The target is peptide methionine sulfoxide reductase MsrB from the Bacteroidota/Chlorobiota group.

Target sequence: MKEKKNQPHHLATGSEKVEKPDDEWKKLLPPELYHVAREKGTERPFTSQYNKHYEIGRYLCAACGNPLFQSDAKFDSSCGWPSFFKPITEEALVYSKDNSFGMQRIEVTCGRCHAHLGHVFEDGPPPSGLRYCINGVVLDFEKAQNTAEE

Starting nanobody (VHH) binder, numbered sequentially rather than by an antibody scheme: DVQLVESGGGLVQPGGSLRLSCAASGFTFSDNYMGWFRQAPGKEREFIGAIGKSVIIKFYAVSVKGRFTISRDNSKNTLYLQMNSLRPEDTAVYYCAAGGGTVSDEEEDFDYWGQGTLVTVSS

Structure prediction before any mutation:
């Protein structure tokens, strides 16, 4: 059973930025989430609950609740992490070059709180041609409200 | 005979806006990522922003994030830079650049360069 334990900041209807120093985030986030989101750690491949997760809804930033991806952008890939071909909105994600350990990759961070999410590659499926490989630990799933499950 | 031709530069007051254009020819525009760089007098050329082939991937130098917006129109083979809230330190020659492969912010990864357009921000 999962509640809002991983969201130290309420999801707002606006797109207000969340700016906190990392030592505050360390107090607010569970250690595994902090390690990935703030220390740019990577969860082990093929371990995320979201790798084979196809329920209808939205994937939110686990640190701040910012909507990041819709379920209709999720697809199977060989990367070993949850994969998406586009963000939910243009403002949901921020991109930067990542040259760590001799690799040239494009880092993807949360547009609201700057949490490290994963990387994007230009070898994805149509129409975008993009493959976002996202650590499952930085995602929280919000089921679509239209389901008659409440 | 690859050409990148920048335009839209000029004199503007602090707080003002300009839109730069870069017209491309001689190569397959949609197969290349595009970028903007600038060089102030006596300074090294600095990265401003880049946009991927898909137009979804965009990233910016910290000095311009939130004020500048990069975009492209593949049907017109044109790259754009919308510059808002301009400051005197934005005064520079602005260069359009194109590269293949993975989108980059490194000057050495861009294969083609324009001649530049001057932007002067002065009261």
């Amino acid at each position: 059973m999962k509640e809002k334990k991983n969201q130290p900041h309420h999801l707002a209807t606006g797109s207000e930025k969340v700016e906190k120093p990392d030592d505050e985030w360390k107090k607010l986030l569970p250690p595994e989430l902090y390690h990935v989101a703030r220390e740019k750690g990577t969860e082990r491949p093929f371990t995320s609950q979201y790798n084979k997760h196809y329920e209808i809804g939205r994937y939110l930033c686990a640190a701040c609740g910012n909507p990041l991806f819709q379920s209709d952008a999720k697809f199977d890939s060989s990367c070993g992490w949850p994969s998406f071909f586009k963000p939910i909105t243009e403002e949901a994600l921020v991109y930067s070059k990542d040259n760590s350990f001799g690799m040239q990759r494009i880092e993807v961070t949360c547009g609201r709180c700057h949490a490290h999410l994963g990387h994007v590659f230009e070898d994805g499926p149509p129409p975008s041609g993009l493959r976002y490989c996202i650590n499952g630990v930085v995602l929280d799933f919000e089921k679509a409200q239209n389901t008659a499950e409440e | 005979d690859v050409q990148l031709v920048e335009s839209g530069g000029g004199l503007v007051q602090p707080g003002g806006s300009l839109r730069l254009s870069c017209a491309a020819s001689g190569f397959t525009f949609s197969d290349n990522y595009m970028g903007w760089f600038r060089q102030a007098p006596g300074k090294e050329r600095e990265f401003i922003g880049a946009i991927g082939k898909s137009v979804i991937i965009k990233f910016y130098a910290v000095s311009v994030k939130g004020r500048f917006t990069i975009s492209r129109d593949n049907s017109k083979n044109t790259l754009y830079l919308q510059m808002n809230s301009l400051r005197p330190e934005d005064t520079a020659v602005y260069y359009c650049a194109a590269g293949g492969g993975t989108v980059s912010d490194e000057e050495e990864d861009f294969d083609y360069w324009g001649q530049g357009t001057l932007v002067t921000v002065s009261s």

All structures and effects reported here come from computed predictions of the interface, not from measurements.

## Variant 1: S54A+I57V

S54A+I57V, in the binder's CDR2, is predicted to be beneficial relative to the starting design and becomes the running best. Ala54 keeps serine's contact with target Leu130 and adds a backbone hydrogen bond to target Glu122. Ile57 lies against target Tyr95, Val120, Glu122 and Leu130, whereas the shorter valine meets Ile106 and Leu130.

Binder Ile56 trades target Leu130 for Glu90 and Tyr95, while binder Lys58 loses its salt bridge to target Glu90. The smaller side chains may let the loop settle differently, though neither can be credited alone.

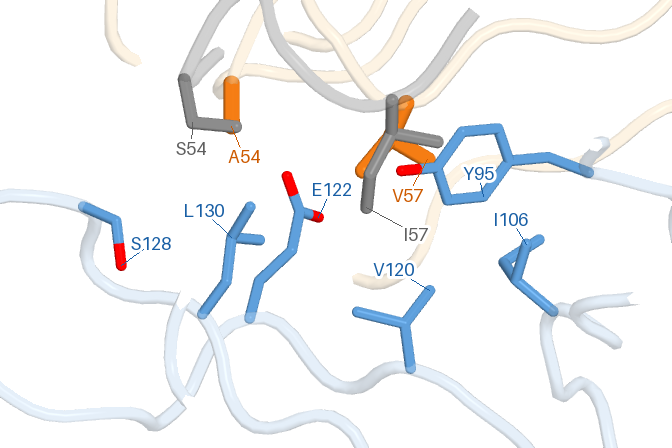
S54A+I57V is shown with target Tyr95, Ile106, Glu122 and Leu130, with old side chains gray, new ones orange and target residues blue. Dashes in these pictures mark polar contacts in a single prediction; the text follows the consensus of the predictions, so the two can differ.

## Variant 2: K53R+V103P

K53R+V103P is computed to be favorable, and both mutations are carried forward. In CDR2, Lys53 already touches target Glu122 and makes a backbone hydrogen bond to it. Arginine adds a salt bridge and a hydrogen bond to that residue's backbone, plausibly because its guanidinium group offers several donors at once. In CDR3, Pro103 rests on target Ile106 as valine does and may stiffen the loop.

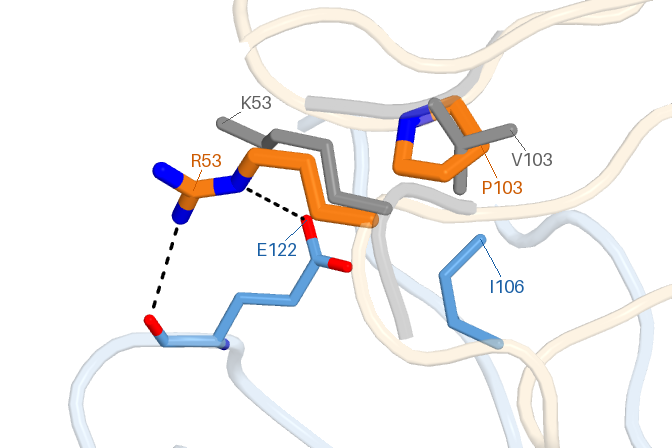
K53R+V103P is shown with target Ile106 and Glu122.

## Variant 3: Y33A+T102I+E106D

Y33A+T102I+E106D is predicted to be advantageous, giving a new running best. In CDR3, Thr102 reaches only target Ile106, while the larger, nonpolar isoleucine spans Gln104, Arg105 and Ile106. Binder Asp106 grazes target Lys97, where glutamate has no stable contact, and CDR1 position 33 makes none before or after.

Target Lys97 also gains packing from binder Ser104 and a salt bridge from binder Asp109, although Ala54 in CDR2 loses its backbone hydrogen bond. Broader packing at position 102 is a likely contributor, but it is not isolated.

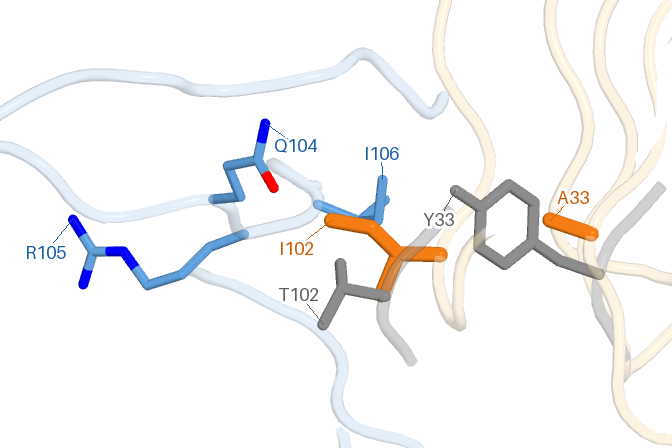
Y33A+T102I is shown with target Gln104, Arg105 and Ile106.

## Variant 4: R53N+F59H+D109W

R53N+F59H+D109W is predicted to be strongly deleterious and is dropped. The variant cannot be placed reliably on the target, so only the old contacts offer clues. Binder Arg53 and Asp109 form salt bridges with target Glu122 and Lys97, respectively, which neutral replacements cannot do. Histidine also brings a more polar ring to where binder Phe59 covers target Tyr95 and Ser96.

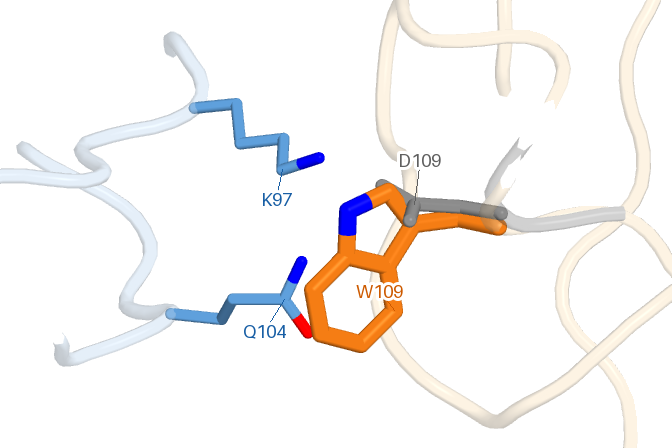
D109W is overlaid on the earlier design's pose, with target Lys97 and Gln104.

## Variant 5: G52H+I56M+D106V

The prediction for G52H+I56M+D106V is highly unfavorable, and the running best stands. No dependable binding mode emerges. Binder Gly52 sits just within reach of target Glu122, where a histidine may not fit. Flexible methionine replaces the branched Ile56 against target Pro87 and Glu90, and valine removes a negative charge near target Lys97. Any of these could be responsible.

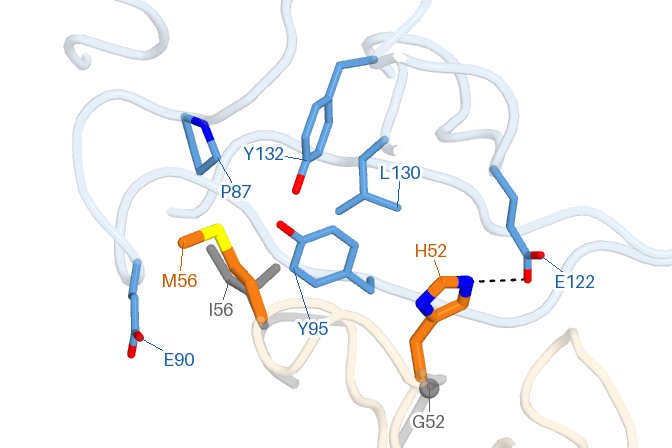
G52H+I56M is shown with target Pro87, Glu90 and Glu122.

## Variant 6: V57I+S104V+D105L

V57I+S104V+D105L is predicted to be severely damaging, leaves the pose uncertain and is not kept. Binder Ser104 hydrogen bonds to target Lys97, and binder Asp105 lightly touches it. Making both hydrophobic probably deprives the lysine's charged tip of polar partners. Isoleucine also restores bulk where binder Val57 meets target Tyr95 and Leu130.

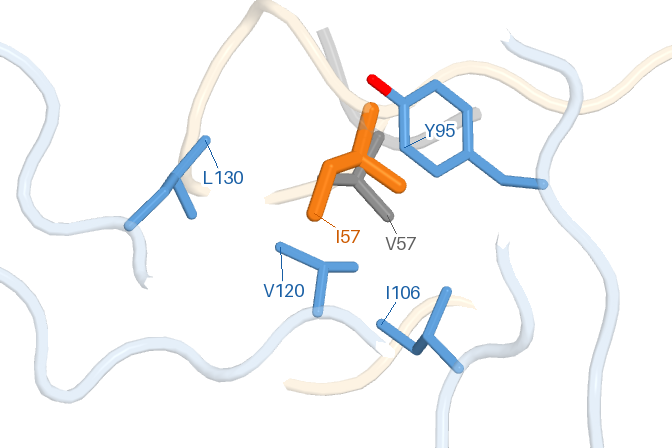
V57I is shown with target Tyr95, Ile106, Val120 and Leu130.

## Variant 7: R53F+I56L

Against the running best, R53F+I56L is computed to be strongly unfavorable. Binder Phe53 retains the packing and backbone hydrogen bond with target Glu122 but cannot form the salt bridge. Binder Leu56 keeps isoleucine's contacts with target Pro87 and Glu90 and adds Leu130. Since the packing survives, the lost charge pair is the likelier cause, although leucine's different shape may also matter.

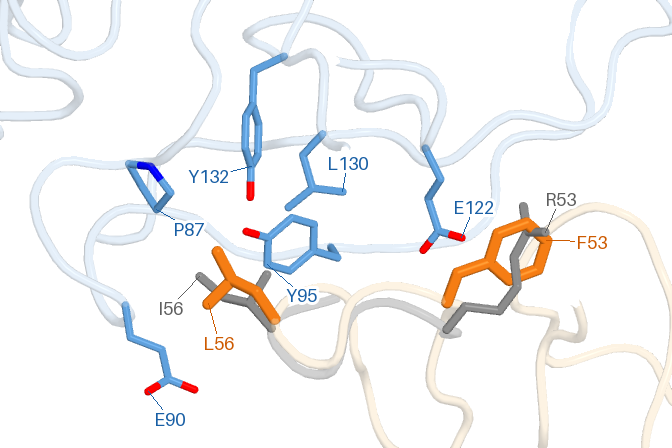
R53F+I56L is shown with target Pro87, Glu90, Glu122 and Leu130.

## Variant 8: A54S+V57I+I102T

A54S+V57I+I102T, which restores three starting residues, is predicted to be highly deleterious and is set aside. Binder Ser54 adds a backbone hydrogen bond to target Glu122, and binder Ile57 adds contacts with target Ile106, Val120 and Glu122. However, binder Ile56 leaves target Pro87 and Glu90 for Leu130, and binder Thr102 loses target Gln104 and Arg105. The extra CDR2 contacts may reflect crowding, or may simply fail to offset the reduced CDR3 packing.

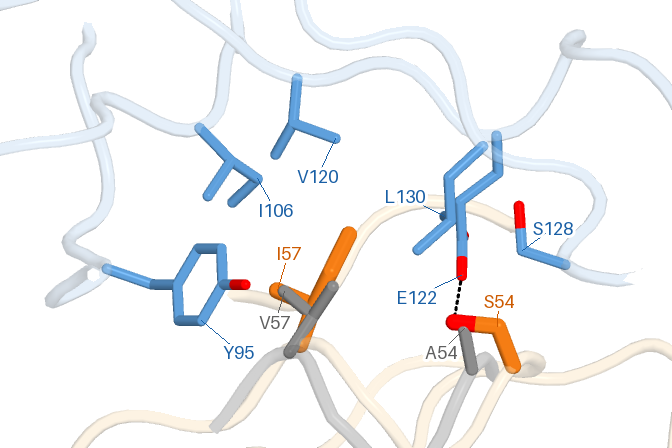
A54S+V57I is shown with target Tyr95, Val120, Glu122 and Leu130.

## Variant 9: R53W+K58F+S104D

R53W+K58F+S104D is predicted to be very damaging, so the running best is unchanged. Without a trustworthy pose, the new contacts are unknown. Aromatic rings replace two positive CDR2 residues: Arg53, paired with target Glu122, and Lys58, which brushes target Glu90 and Tyr95. Aspartate could in principle replace serine's hydrogen bond to target Lys97 with a salt bridge, but it does not rescue this combination.

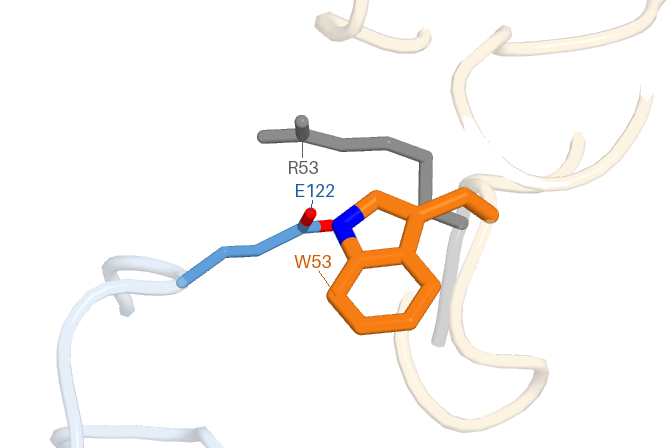
R53W is overlaid on the earlier design's pose, with target Glu122.

## Variant 10: P103I+S104Y+D109Y

A strongly unfavorable effect is computed for P103I+S104Y+D109Y, which is discarded. The binder's placement is unresolved. In the running best, Ser104 and Asp109 hold target Lys97 through a hydrogen bond and a salt bridge, and two bulky, uncharged tyrosines probably cannot reproduce that arrangement. Removing the proline next to target Ile106 may also loosen CDR3.

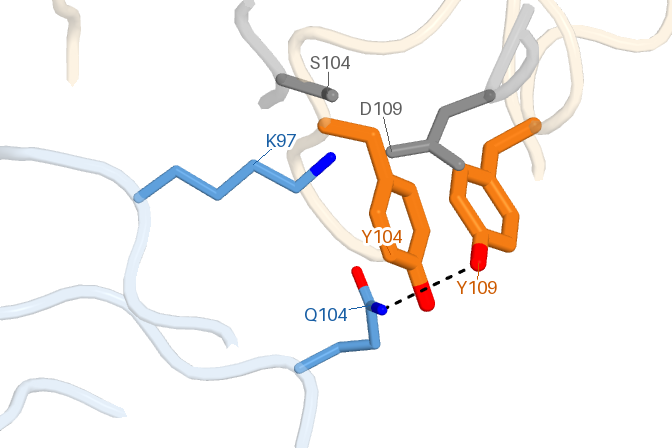
S104Y+D109Y is shown with target Lys97 and Gln104.

## Variant 11: R53D+I102T

R53D+I102T is predicted to be severely deleterious and is not adopted. Binder Asp53 puts a negative charge close to target Glu122, turning a salt bridge into a likely repulsion. Binder Thr102 maintains none of isoleucine's packing along target Gln104, Arg105 and Ile106. CDR2 and CDR3 thus appear to lose an anchor each.

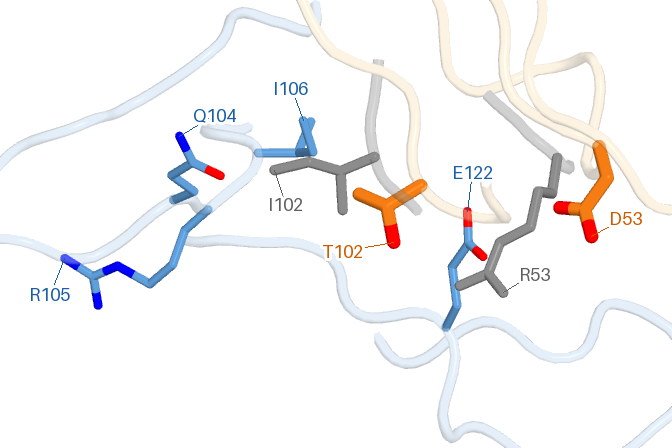
R53D+I102T is shown with target Gln104, Arg105, Ile106 and Glu122.

## Variant 12: N32Y+V55D+G100S

N32Y+V55D+G100S is predicted to be beneficial and becomes the running best. These positions, in CDR1, CDR2 and CDR3 respectively, have no persistent target contact before or after, so their own contacts do not explain the gain.

CDR2 does shift: Lys58 regains its salt bridge with target Glu90, and Val57 picks up target Val120. Binder Ile56 moves from target Pro87 and Glu90 to Leu130, which binder Ala54 releases. An indirect effect on loop shape is plausible.

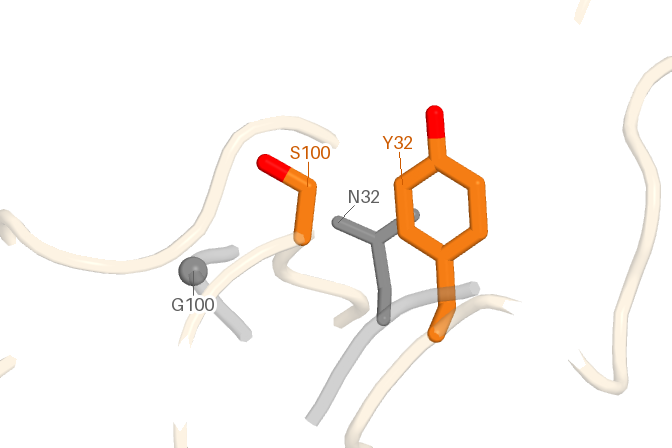
N32Y+G100S is shown, with no target residue near enough to be drawn.

## Variant 13: R53H+I56Y+S104Y

R53H+I56Y+S104Y is computed to be highly unfavorable and is dropped. No reliable complex is obtained. Histidine is shorter than arginine and mostly neutral, so it is probably a poor partner for target Glu122. The tyrosines may be too large for the places where binder Ile56 meets target Leu130 and binder Ser104 hydrogen bonds to target Lys97.

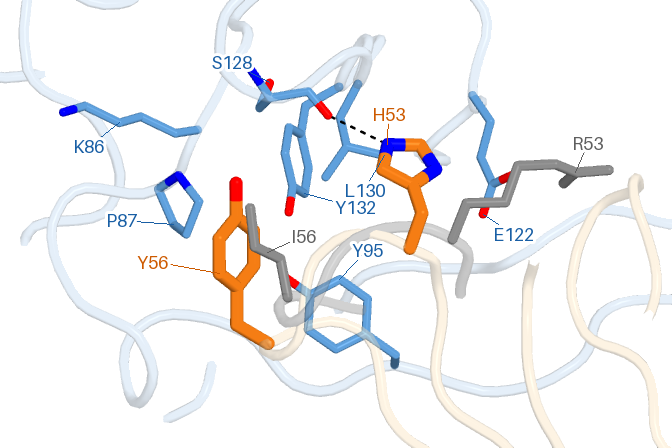
R53H+I56Y is shown with target Pro87, Tyr95, Glu122 and Leu130.

## Variant 14: R53I+F59M+P103Y

R53I+F59M+P103Y is predicted to be strongly damaging relative to the running best. Much of the packing persists, with binder Met59 on target Tyr95 and Ser96, binder Tyr103 on target Ile106, and binder Ile53 on target Glu122. The salt bridge to Glu122 is gone, however, and target Lys97 loses both its bridge to binder Asp109 and its packing with binder Ser104. Nonpolar contact seems unable to substitute for these charge pairs.

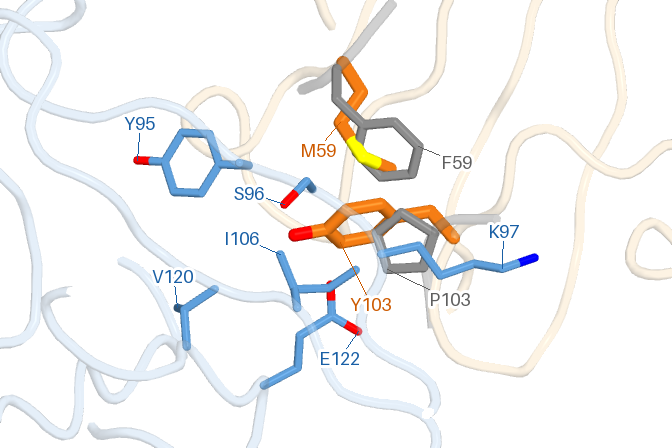
F59M+P103Y is shown with target Tyr95, Ser96, Lys97 and Ile106.

## Variant 15: D31S+A33S+D106E

D31S+A33S+D106E is predicted to be neutral and is not carried forward. In CDR1, position 31 still has no stable target contact, and Ser33 comes only into glancing contact with target Glu122. The longer Glu106 in CDR3 turns a marginal contact with target Lys97 into a salt bridge. That may add little because the lysine already has acidic partners, or the other mutations may offset it.

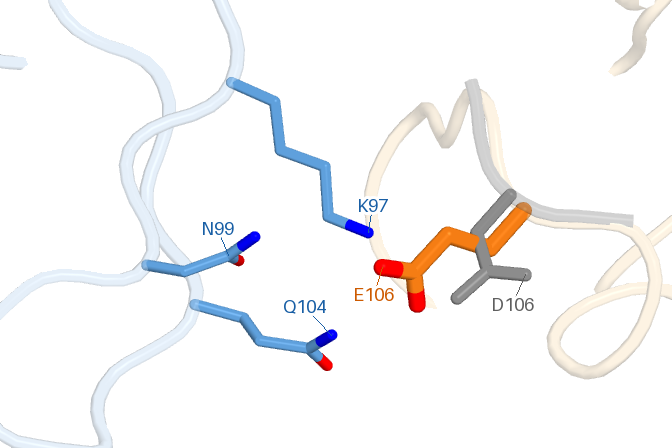
D106E is shown with target Lys97, Asn99 and Gln104.

## Variant 16: V57Y+K58Y+I102G

A severely deleterious effect is predicted for V57Y+K58Y+I102G, leaving the running best in place. The pose is too uncertain to give new contacts. Tyrosine may overfill the space binder Val57 occupies among target Tyr95, Val120 and Leu130. K58Y removes the charge paired with target Glu90, and I102G removes the side chain lying along target Gln104 to Ile106.

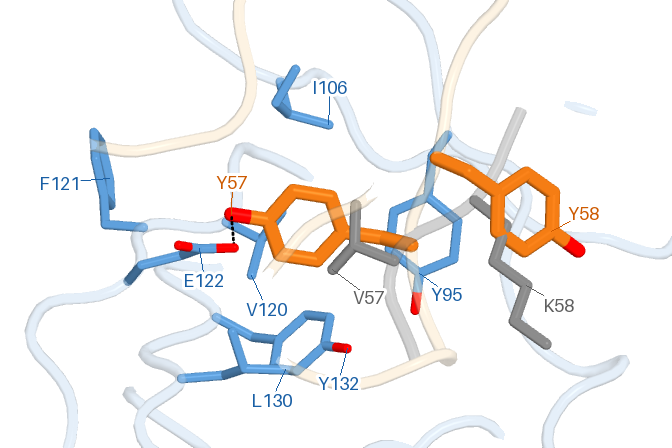
V57Y+K58Y is shown with target Tyr95, Val120, Glu122 and Leu130.

## Variant 17: R53T+I102V

R53T+I102V is computed to be very unfavorable and is not kept. Binder Thr53 preserves the backbone hydrogen bond and packing with target Glu122, but not the salt bridge. Binder Val102, just one carbon smaller than isoleucine, only skims target Gln104 and loses Arg105 and Ile106. This suggests that position 102 needs reach as well as hydrophobicity, though the lost charge could also account for the outcome.

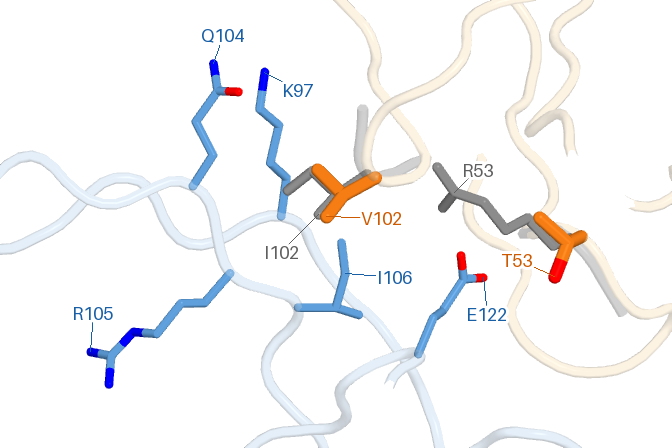
R53T+I102V is shown with target Gln104, Arg105, Ile106 and Glu122.

## What the predictions favor

The overall best design is variant 12, which carries N32Y+Y33A+K53R+S54A+V55D+I57V+G100S+T102I+V103P+E106D. It is computed to be far more favorable than the start, and its interface is modelled with confidence.

Final sequence: DVQLVESGGGLVQPGGSLRLSCAASGFTFSDYAMGWFRQAPGKEREFIGAIGRADIVKFYAVSVKGRFTISRDNSKNTLYLQMNSLRPEDTAVYYCAAGSGIPSDDEEDFDYWGQGTLVTVSS

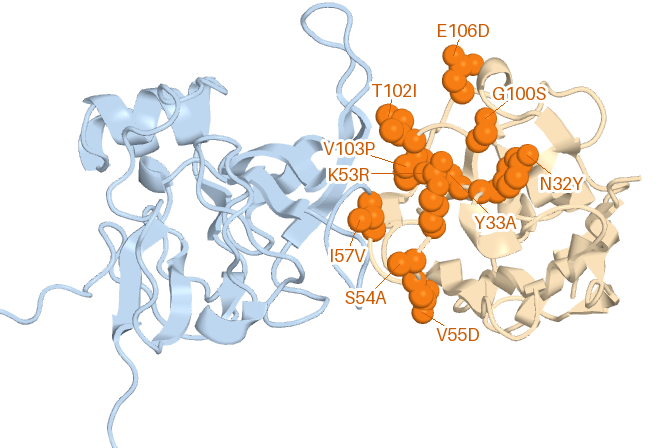
The whole final complex is shown with the target pale blue, the binder pale orange and side chains that differ from the start as orange spheres.

The predictions favor a binder that combines complementary charges with closely fitted hydrophobic side chains. In CDR2, that means arginine at position 53 for target Glu122, with Lys58 available for target Glu90. In CDR3, it means small polar and acidic residues around target Lys97: Ser104 for a hydrogen bond, and Asp105 and Asp109 for salt bridges.

For packing, the favored CDR2 has Ile56 on target Leu130, a compact Val57 against target Tyr95, Val120 and Leu130, and Phe59 over target Tyr95 and Ser96. The favored CDR3 lays Ile102 along target Gln104 to Ile106, with Pro103 beside it. Loop positions outside the interface also deserve attention, since changing them can improve the prediction.

The predictions argue against neutral or acidic residues at binder position 53, anything larger than valine at 57, anything smaller than isoleucine at 102, and hydrophobic or aromatic replacements around target Lys97. Extra contacts alone do not reliably bring a predicted gain. Because every variant combines mutations, these preferences are inferred from recurring patterns, of which keeping Arg53 is the most often seen.